Engineer: An arginine at the very tip of this bacterial endonuclease sequence marks one edge of the site where our antibody Fv sits.
The target is MPFHVYILRSESTNRFYIGQTQDLEERLVYHNANYSKSLRNRGPWHLVYKQGYSTRVEAVRRERQIKSWKDRDMIERLVRASR
The starting Fv is VH: QVQLQQSGAELVKPGASVKLSCKASGYTFTSYYMYWVKQRPGQGLEWIGEINPRNGYTNFNEKFKSKATLTVDKSSSTAYMQLSSLTSEDSAVYYCTRNGRISYWGQGTLVTVSA VL: DIQMTQSPASLSVSVGETVTITCRASENVLATLAWYQQKQGKSPQLLVYAARFLADGVPSRFSGSGSGTQYSLKINSLQSEDFGSYYCQHSLLLPWTFGGGTKLEIK

Co-folded model of the target and the binder:
């Protein structure tokens, strides 16, 4: 399953980031790098959830669904249930 | 100044329970997960679990899920870990820690389980 | 669970030398690797996160590298305050696991 929806948790802010990708390692390195230092300098980030999909369309739909919750407690429940 | 002050050493008998405390100061207690880590003497580190002080949600290493209970008291900014059904394998130093760009660790609590 | 294998278990080295410690994961941890330092009688402290980024306040003589299953911590020009134990830890998904540690001793 080449496409992933993922959720990162910031160790410095306790906030979540939701995304989708075909290259999860690259995205984790990107989020922890200084590429967007002024906007996204909230590392360290660690992966708390991932789900694979066979198509990008499915991954994008799931990403939008999770983002639409706008609710940290819903995200925490998803993370806990995926364990 | 961020500080995590842990409770004092414990000497306990097998089969008993013990409740360790970790009092936080110098930051907003509910804004960061609190982690617990075990270190047996002369050995490595094991991650036990975490608790979100805002809502009490926990995640555990499965190895410790039936051994450890994590709670918080928001009014005193204190995290607790209760260890149940103690055996000699539970003799260790236990740390509370709060991560970030700098890691903050309590000083550790030595638990000795002795018949 | 992901197993983390550190090597060497111990090293005897002199001040001024360069040291490399390695950590192998039993599966790809996607560069979610941290390094911790623990000095004798003290709590562990974060040195490196996400394989290669220094935690705030960590001297530039420390550097992390690696990807996939293979990671390294390098200490250039070792200082007397660098002696102690070093642990790797992955944070890909729970449970997070640590390597067995590397004890760095003065020669």
């Amino acid at each position: 399953m080449p496409f992933h929806v993922y959720i990162l948790r910031s160790e410095s802010t306790n906030r979540f980031y939701i995304g989708q990708t075909q290259d999860l390692e690259e995205r984790l390195v990107y989020h922890n790098a200084n590429y967007s230092k002024s906007l996204r300098n909230r590392g360290p980030w660690h992966l708390v959830y991932k789900q694979g999909y066979s198509t990008r369309v499915e991954a994008v739909r799931r990403e939008r669904q999770i983002k639409s919750w706008k609710d940290r407690d819903m995200i925490e429940r998803l993370v806990r249930a995926s364990r | 100044q961020v500080q995590l002050q842990q409770s004092g050493a414990e000497l306990v008998k097998p089969g008993a329970s013990v409740k360790l405390s970790c009092k936080a100061s110098g930051y907003t207690f509910t804004s960061y997960y609190m982690y617990w880590v075990k270190q047996r003497p002369g050995q490595g580190l094991e991650w036990i679990g975490e608790i979100n002080p805002r809502n009490g949600y926990t995640n555990f290493n499965e190895k410790f899920k039936s051994k450890a209970t994590l709670t918080v008291d928001k009014s005193s900014s204190t995290a607790y870990m209760q260890l149940s059904s103690l055996t000699s394998e539970d003799s260790a130093v236990y740390y509370c820690t709060r991560n970030g760009r700098i890691s903050y660790w309590g000083q550790g609590t030595l638990v000795t389980v002795s018949a | 669970d992901i197993q983390m294998t550190q090597s060497p278990a111990s090293l005897s080295v002199s001040v001024g030398e360069t040291v490399t410690i390695t950590c192998r994961a039993s599966e790809n941890v996607l560069a979610t690797l941290a390094w911790y330092q623990q000095k004798q009688g003290k709590s562990p402290q974060l040195l490196v996160y996400a394989a290669r980024f220094l935690a705030d306040g960590v001297p530039s003589r420390f550097s992390g590298s690696g990807s996939g299953t293979q990671y390294s911590l390098k200490i250039n020009s070792l200082q007397s305050e660098d002696f102690g134990s070093y642990y790797c830890q992955h944070s890909l998904l729970l449970p997070w696991t640590f390597g067995g540690g590397t004890k760095l001793e003065i020669k």
How do they meet?

Analyst: The heavy chain, H:, faces charged residues such as R9, E11 and E76. The light chain, L:, covers L28, H46, L47 and that terminal arginine, R83. Unprefixed residues are the target's, and numbering runs sequentially along each chain. Both the structures and the binding changes are computed by a model, not measured.

Engineer: What does H:R54K/H:Y57F do?

Analyst: It is predicted to be harmless, without gain, so the start remains the running best. Lysine gives up the arginine's salt bridges to D73 and E76 but escapes the like-charged R72, while phenylalanine extends its contact from E76 to R77 and R80. These effects may cancel.

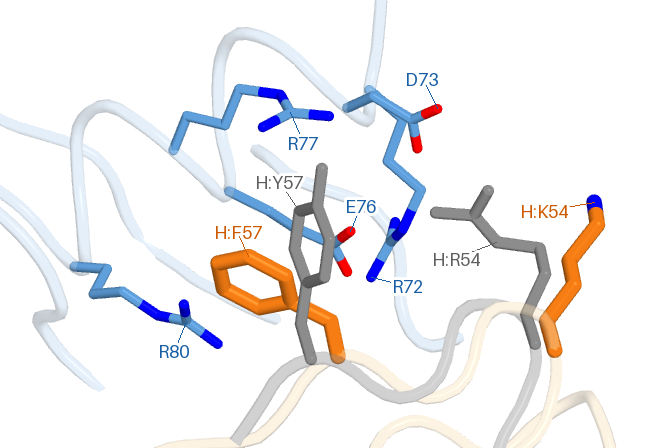
H:R54K/H:Y57F near R72, D73, E76, R77 and R80, with old side chains gray, new ones orange and target residues blue. Here and below, any dashes link polar atoms that lie close in one sampled model; a bond that most other predictions lack is treated as absent in the text.

Engineer: And H:Y32Q/L:L30N?

Analyst: This candidate is level by the score and is not kept. Glutamine preserves the hydrogen bond to the S12 backbone. Asparagine loses L24 and L28, perhaps offset by a new hydrogen bond from the L:G68 backbone to E25.

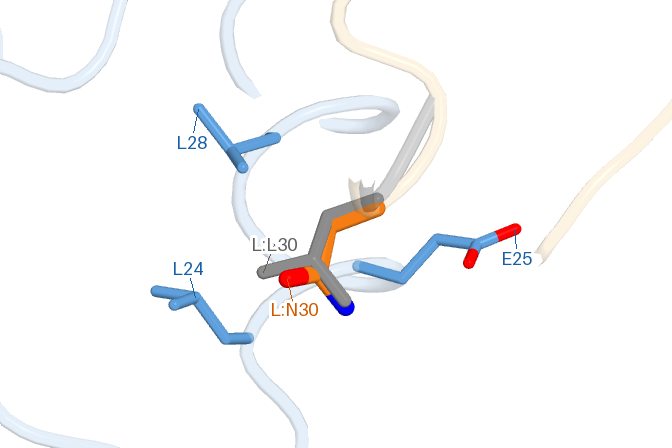
L:L30N beside L24, E25 and L28.

Engineer: How does L:R52V/L:W96T fare?

Analyst: It is predicted to be very harmful. No reliable pose emerges, so there are no new contacts to explain it. L:R52 only grazes V29, whereas L:W96 rests against H46, making loss of the large ring the likelier cause.

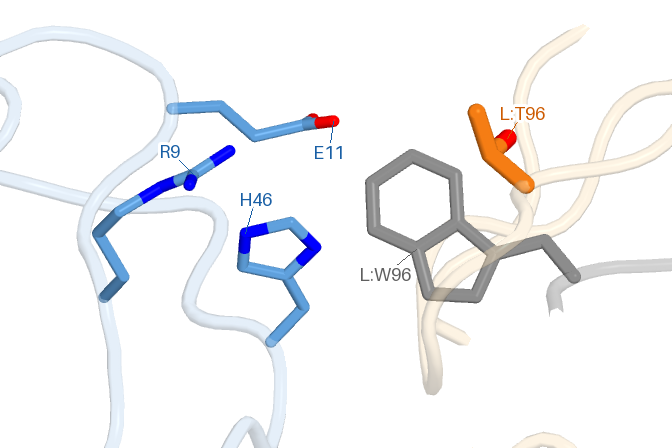
L:W96T with R9, E11 and H46.

Engineer: What about L:A31K/L:L92F?

Analyst: Superior by the score, it becomes the running best. Where alanine simply touches E25, lysine adds a salt bridge. Phenylalanine keeps the contact with L47 and also reaches K50. Either the charge pairing or the larger surface could account for the gain.

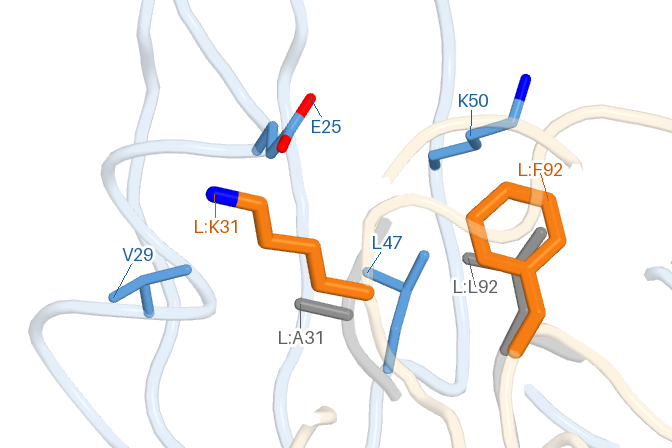
L:A31K/L:L92F among E25, V29, L47 and K50.

Engineer: What happens with H:Y35S/H:G100S?

Analyst: The pair is predicted to be harmless, and the running best stands. Neither serine holds a steady contact, so the tyrosine's hydrogen bonds to R9 and E11 disappear. New bonds from H:Y33 and H:R54 to the backbone of E11 and T13 may compensate.

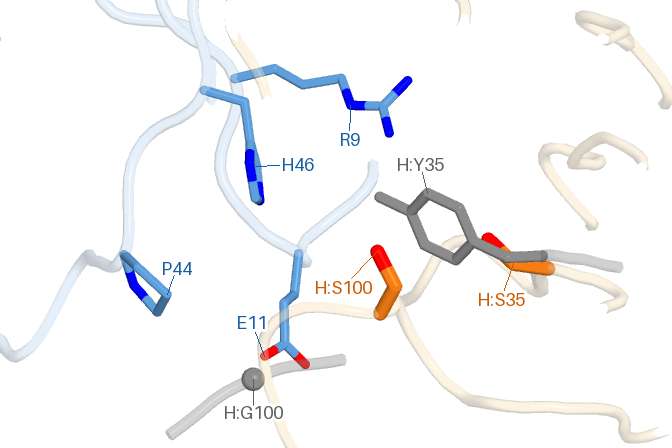
H:Y35S/H:G100S near R9, E11, P44 and H46.

Engineer: And H:N52R/L:F92H?

Analyst: That is inferior by the score. The new arginine forms salt bridges with D73 and E76, but H:R54 loses those same bridges, so the charge pairing seems merely to change hands. Histidine retains L47 and drops K50, which may also contribute.

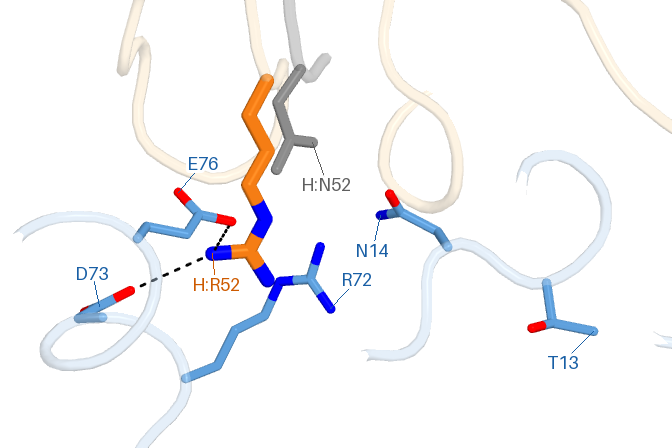
H:N52R with T13, N14, R72, D73 and E76.

Engineer: How about H:N59D/L:L93K?

Analyst: The prediction is that it is very harmful. Aspartate gains a salt bridge to R83, but lysine abandons the leucine's contacts along L47, V48, Y49 and K50. Losing that largely nonpolar packing plausibly outweighs the new bridge.

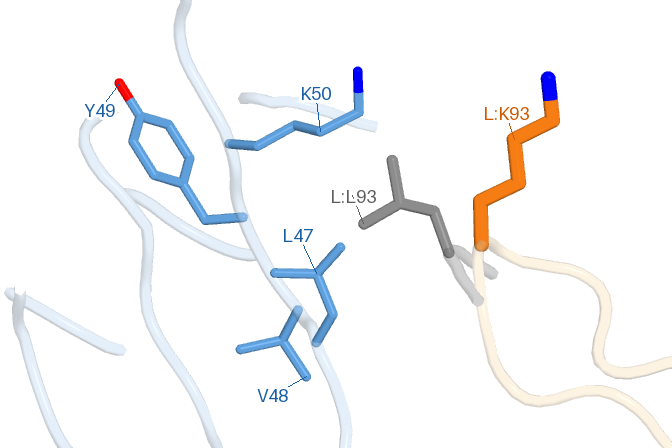
L:L93K alongside L47, V48, Y49 and K50.

Engineer: What comes of L:Y49L/L:F53W?

Analyst: It is predicted to be harmful. At framework position L:49, leucine trades N32 for the target's Y35 and P44. Tryptophan sits against A33 just as phenylalanine does, adding bulk without a new partner. The contacts do not reveal which substitution is responsible.

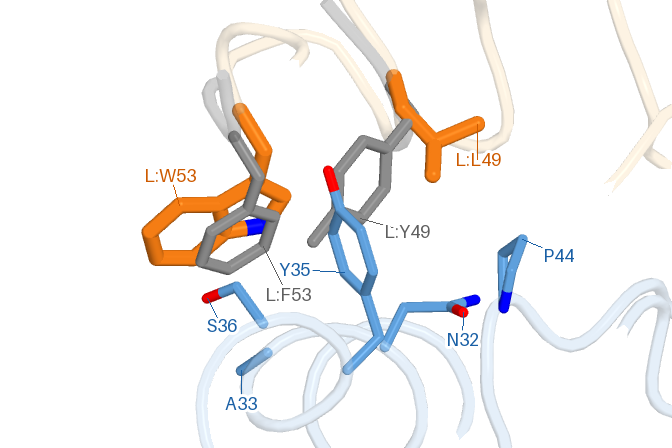
L:Y49L/L:F53W around N32, A33, Y35 and P44.

Engineer: And H:Y32F/H:N55K?

Analyst: By the score, it is inferior. Phenylalanine settles against S12, and lysine replaces hydrogen bonds to D73 and E76 with a salt bridge to D73. Meanwhile H:R54 loses its bridge to E76 and H:Y57 loses R77, suggesting that the added positive charge unsettles its neighbors.

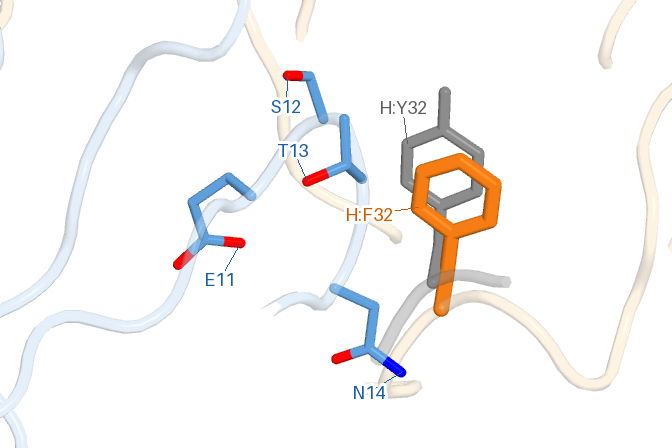
H:Y32F beside E11, S12, T13 and N14.

Engineer: What does L:L30F/L:W96Y give?

Analyst: This one is predicted to be helpful and is carried forward. Phenylalanine leaves L24, keeps E25 and L28, and adds V29 plus a backbone hydrogen bond to N32. Tyrosine maintains a ring against H46. The pose shifts: H:N99 now bonds to N14 and H:G100 to the E11 backbone, while L:K31 loses E25. The benefit may therefore be spread across both chains.

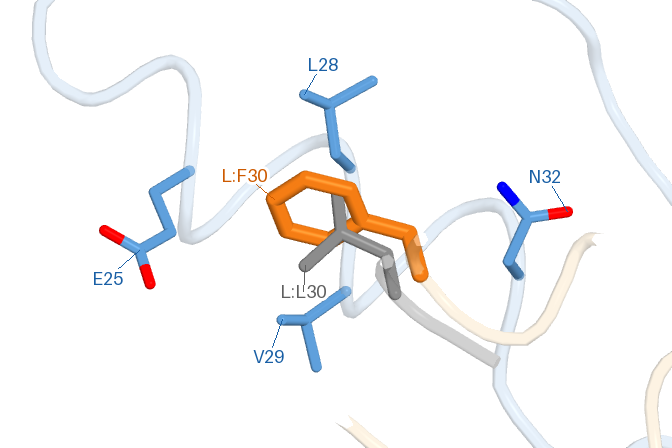
L:L30F near E25, L28, V29 and N32, with the old binder overlaid on the new pose.

Engineer: How does H:Y57M/H:G100F compare?

Analyst: It is far inferior by the score. Methionine loses R80 and the tyrosine's hydrogen bond to R77. Phenylalanine forfeits the glycine's backbone bonds to E11, and H:N99 lets go of N14. A bulky side chain may keep this loop from lying close to the target.

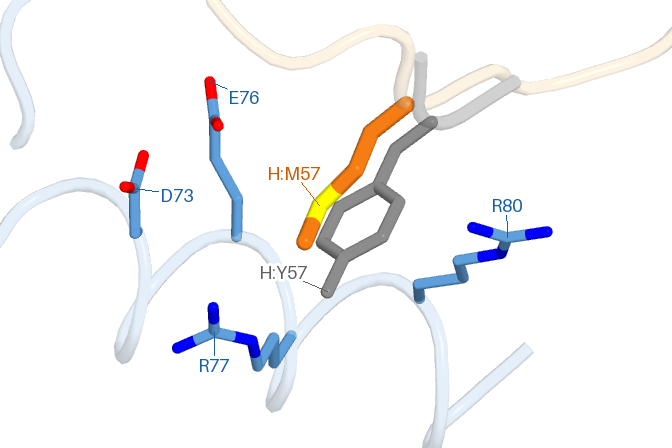
H:Y57M with D73, E76, R77 and R80.

Engineer: And H:Y57M/H:N59D?

Analyst: Predicted to be helpful, it becomes the running best. Methionine lies across E76, R77 and R80. Aspartate replaces a hydrogen bond to R83 with salt bridges to R80 and R83, and H:E50 also pairs with R80. Since both substitutions are accommodated here, their earlier partners, H:G100F and L:L93K, look like the main causes of those setbacks.

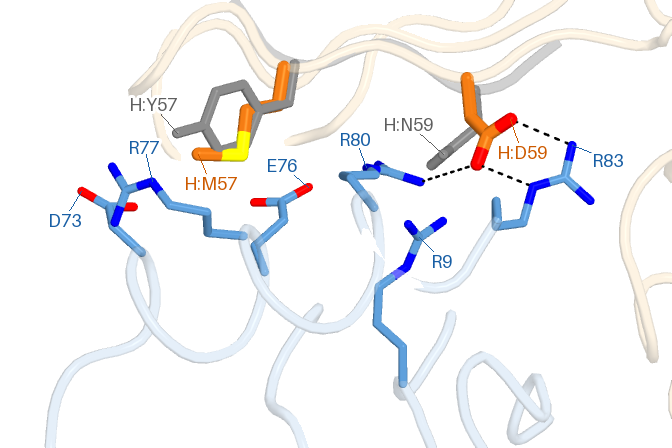
H:Y57M/H:N59D among E76, R77, R80 and R83.

Engineer: What about H:N99G/H:R101S?

Analyst: It is predicted to be very harmful. Glycine has no amide side chain to hydrogen-bond with E11 and N14, and serine loses the arginine's contact with S12. Together they probably loosen the hold on this target loop.

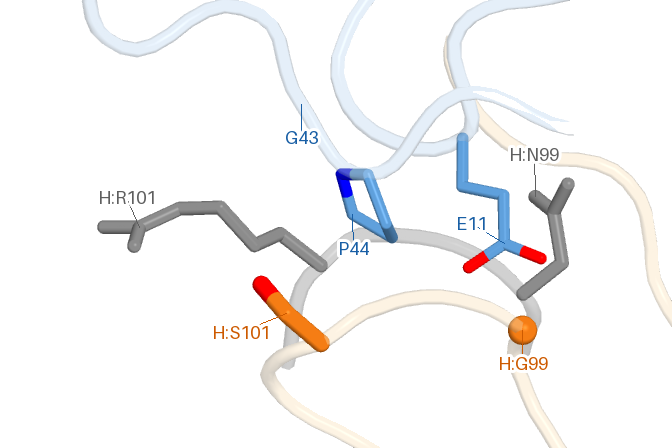
H:N99G/H:R101S near E11, G43 and P44, with the old binder overlaid on the new pose.

Engineer: Where does H:R54Y/H:N99G land?

Analyst: It comes out far inferior by the score. Tyrosine finds no steady partner in place of the D73 salt bridge, glycine again loses the bonds to E11 and N14, and the pose moves. The shared substitution casts suspicion on H:99 without isolating it.

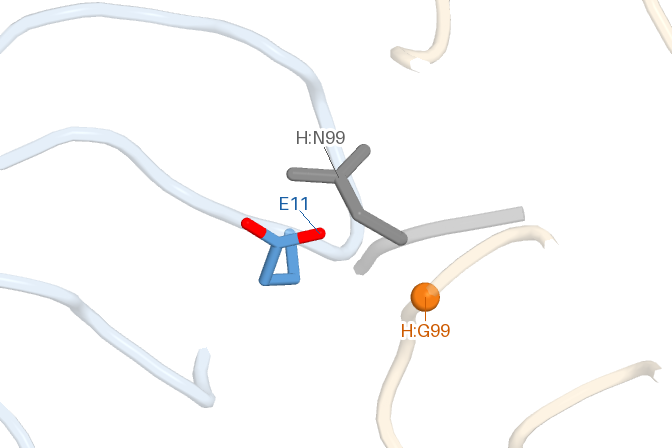
H:N99G beside E11, with the old binder overlaid on the new pose.

Engineer: And H:D59N/L:F92L?

Analyst: Restoring these starting residues is predicted to be very harmful. Asparagine still touches R83 but cannot form either salt bridge. Leucine keeps L47 contact while losing L28 and the backbone bond to L47. The pose also shifts, and either reversal could contribute.

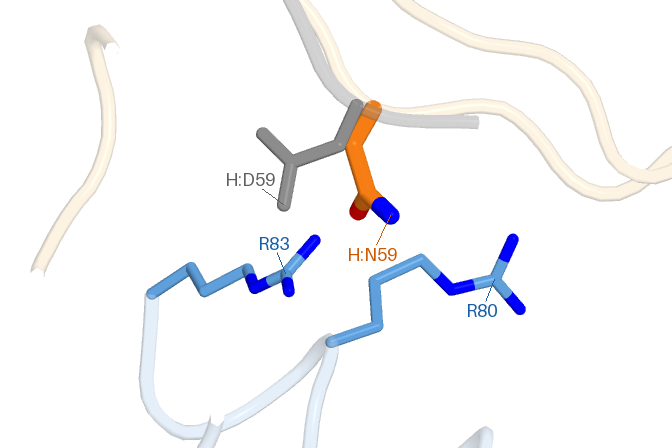
H:D59N with R80 and R83.

Engineer: What does H:R54K/H:N99I do?

Analyst: By the score it is far inferior. Lysine loses the D73 bridge, isoleucine only brushes E11, and the pose changes. H:R54K appears in an earlier harmless pair, so the missing asparagine hydrogen bonds are the likelier cause, though the background differs.

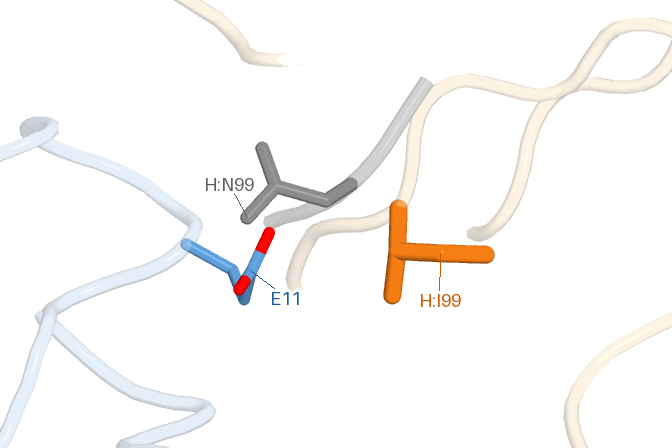
H:N99I beside E11, with the old binder overlaid on the new pose.

Engineer: Which design is best overall?

Analyst: The one carrying H:Y57M/H:N59D/L:L30F/L:A31K/L:L92F/L:W96Y. It is far superior to the start by the score, and its interface is confidently predicted.
Its sequence is VH: QVQLQQSGAELVKPGASVKLSCKASGYTFTSYYMYWVKQRPGQGLEWIGEINPRNGMTDFNEKFKSKATLTVDKSSSTAYMQLSSLTSEDSAVYYCTRNGRISYWGQGTLVTVSA VL: DIQMTQSPASLSVSVGETVTITCRASENVFKTLAWYQQKQGKSPQLLVYAARFLADGVPSRFSGSGSGTQYSLKINSLQSEDFGSYYCQHSFLLPYTFGGGTKLEIK

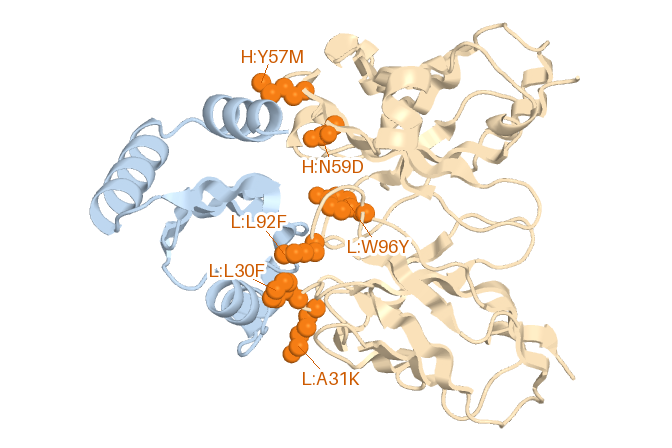
The whole final complex, with the target pale blue, the binder pale orange and side chains that differ from the start as orange spheres.

Engineer: So what does this target want from a binder?

Analyst: The substitutions come in pairs, so individual preferences are inferences. On the heavy chain, the predictions favor matched polar contacts: aspartate at H:59 facing R80 and R83, with methionine at H:57 alongside, and asparagine at H:99 bonding to E11 and N14, with a small residue at H:100. H:N52, H:R54 and H:N55 already serve D73 and E76.

On the light chain, they favor nonpolar packing: phenylalanines at L:30 and L:92 around L28, leucine at L:93 against L47, and an aromatic ring at L:96 against H46. L:K31 is retained, but its salt bridge is absent from the final pose.

They disfavor candidates that add positive charge at H:52 or H:55, remove the amide at H:99, add bulk at H:100, put lysine at L:93 or strip the ring from L:96. A new salt bridge looks most useful when the neighboring contacts survive it.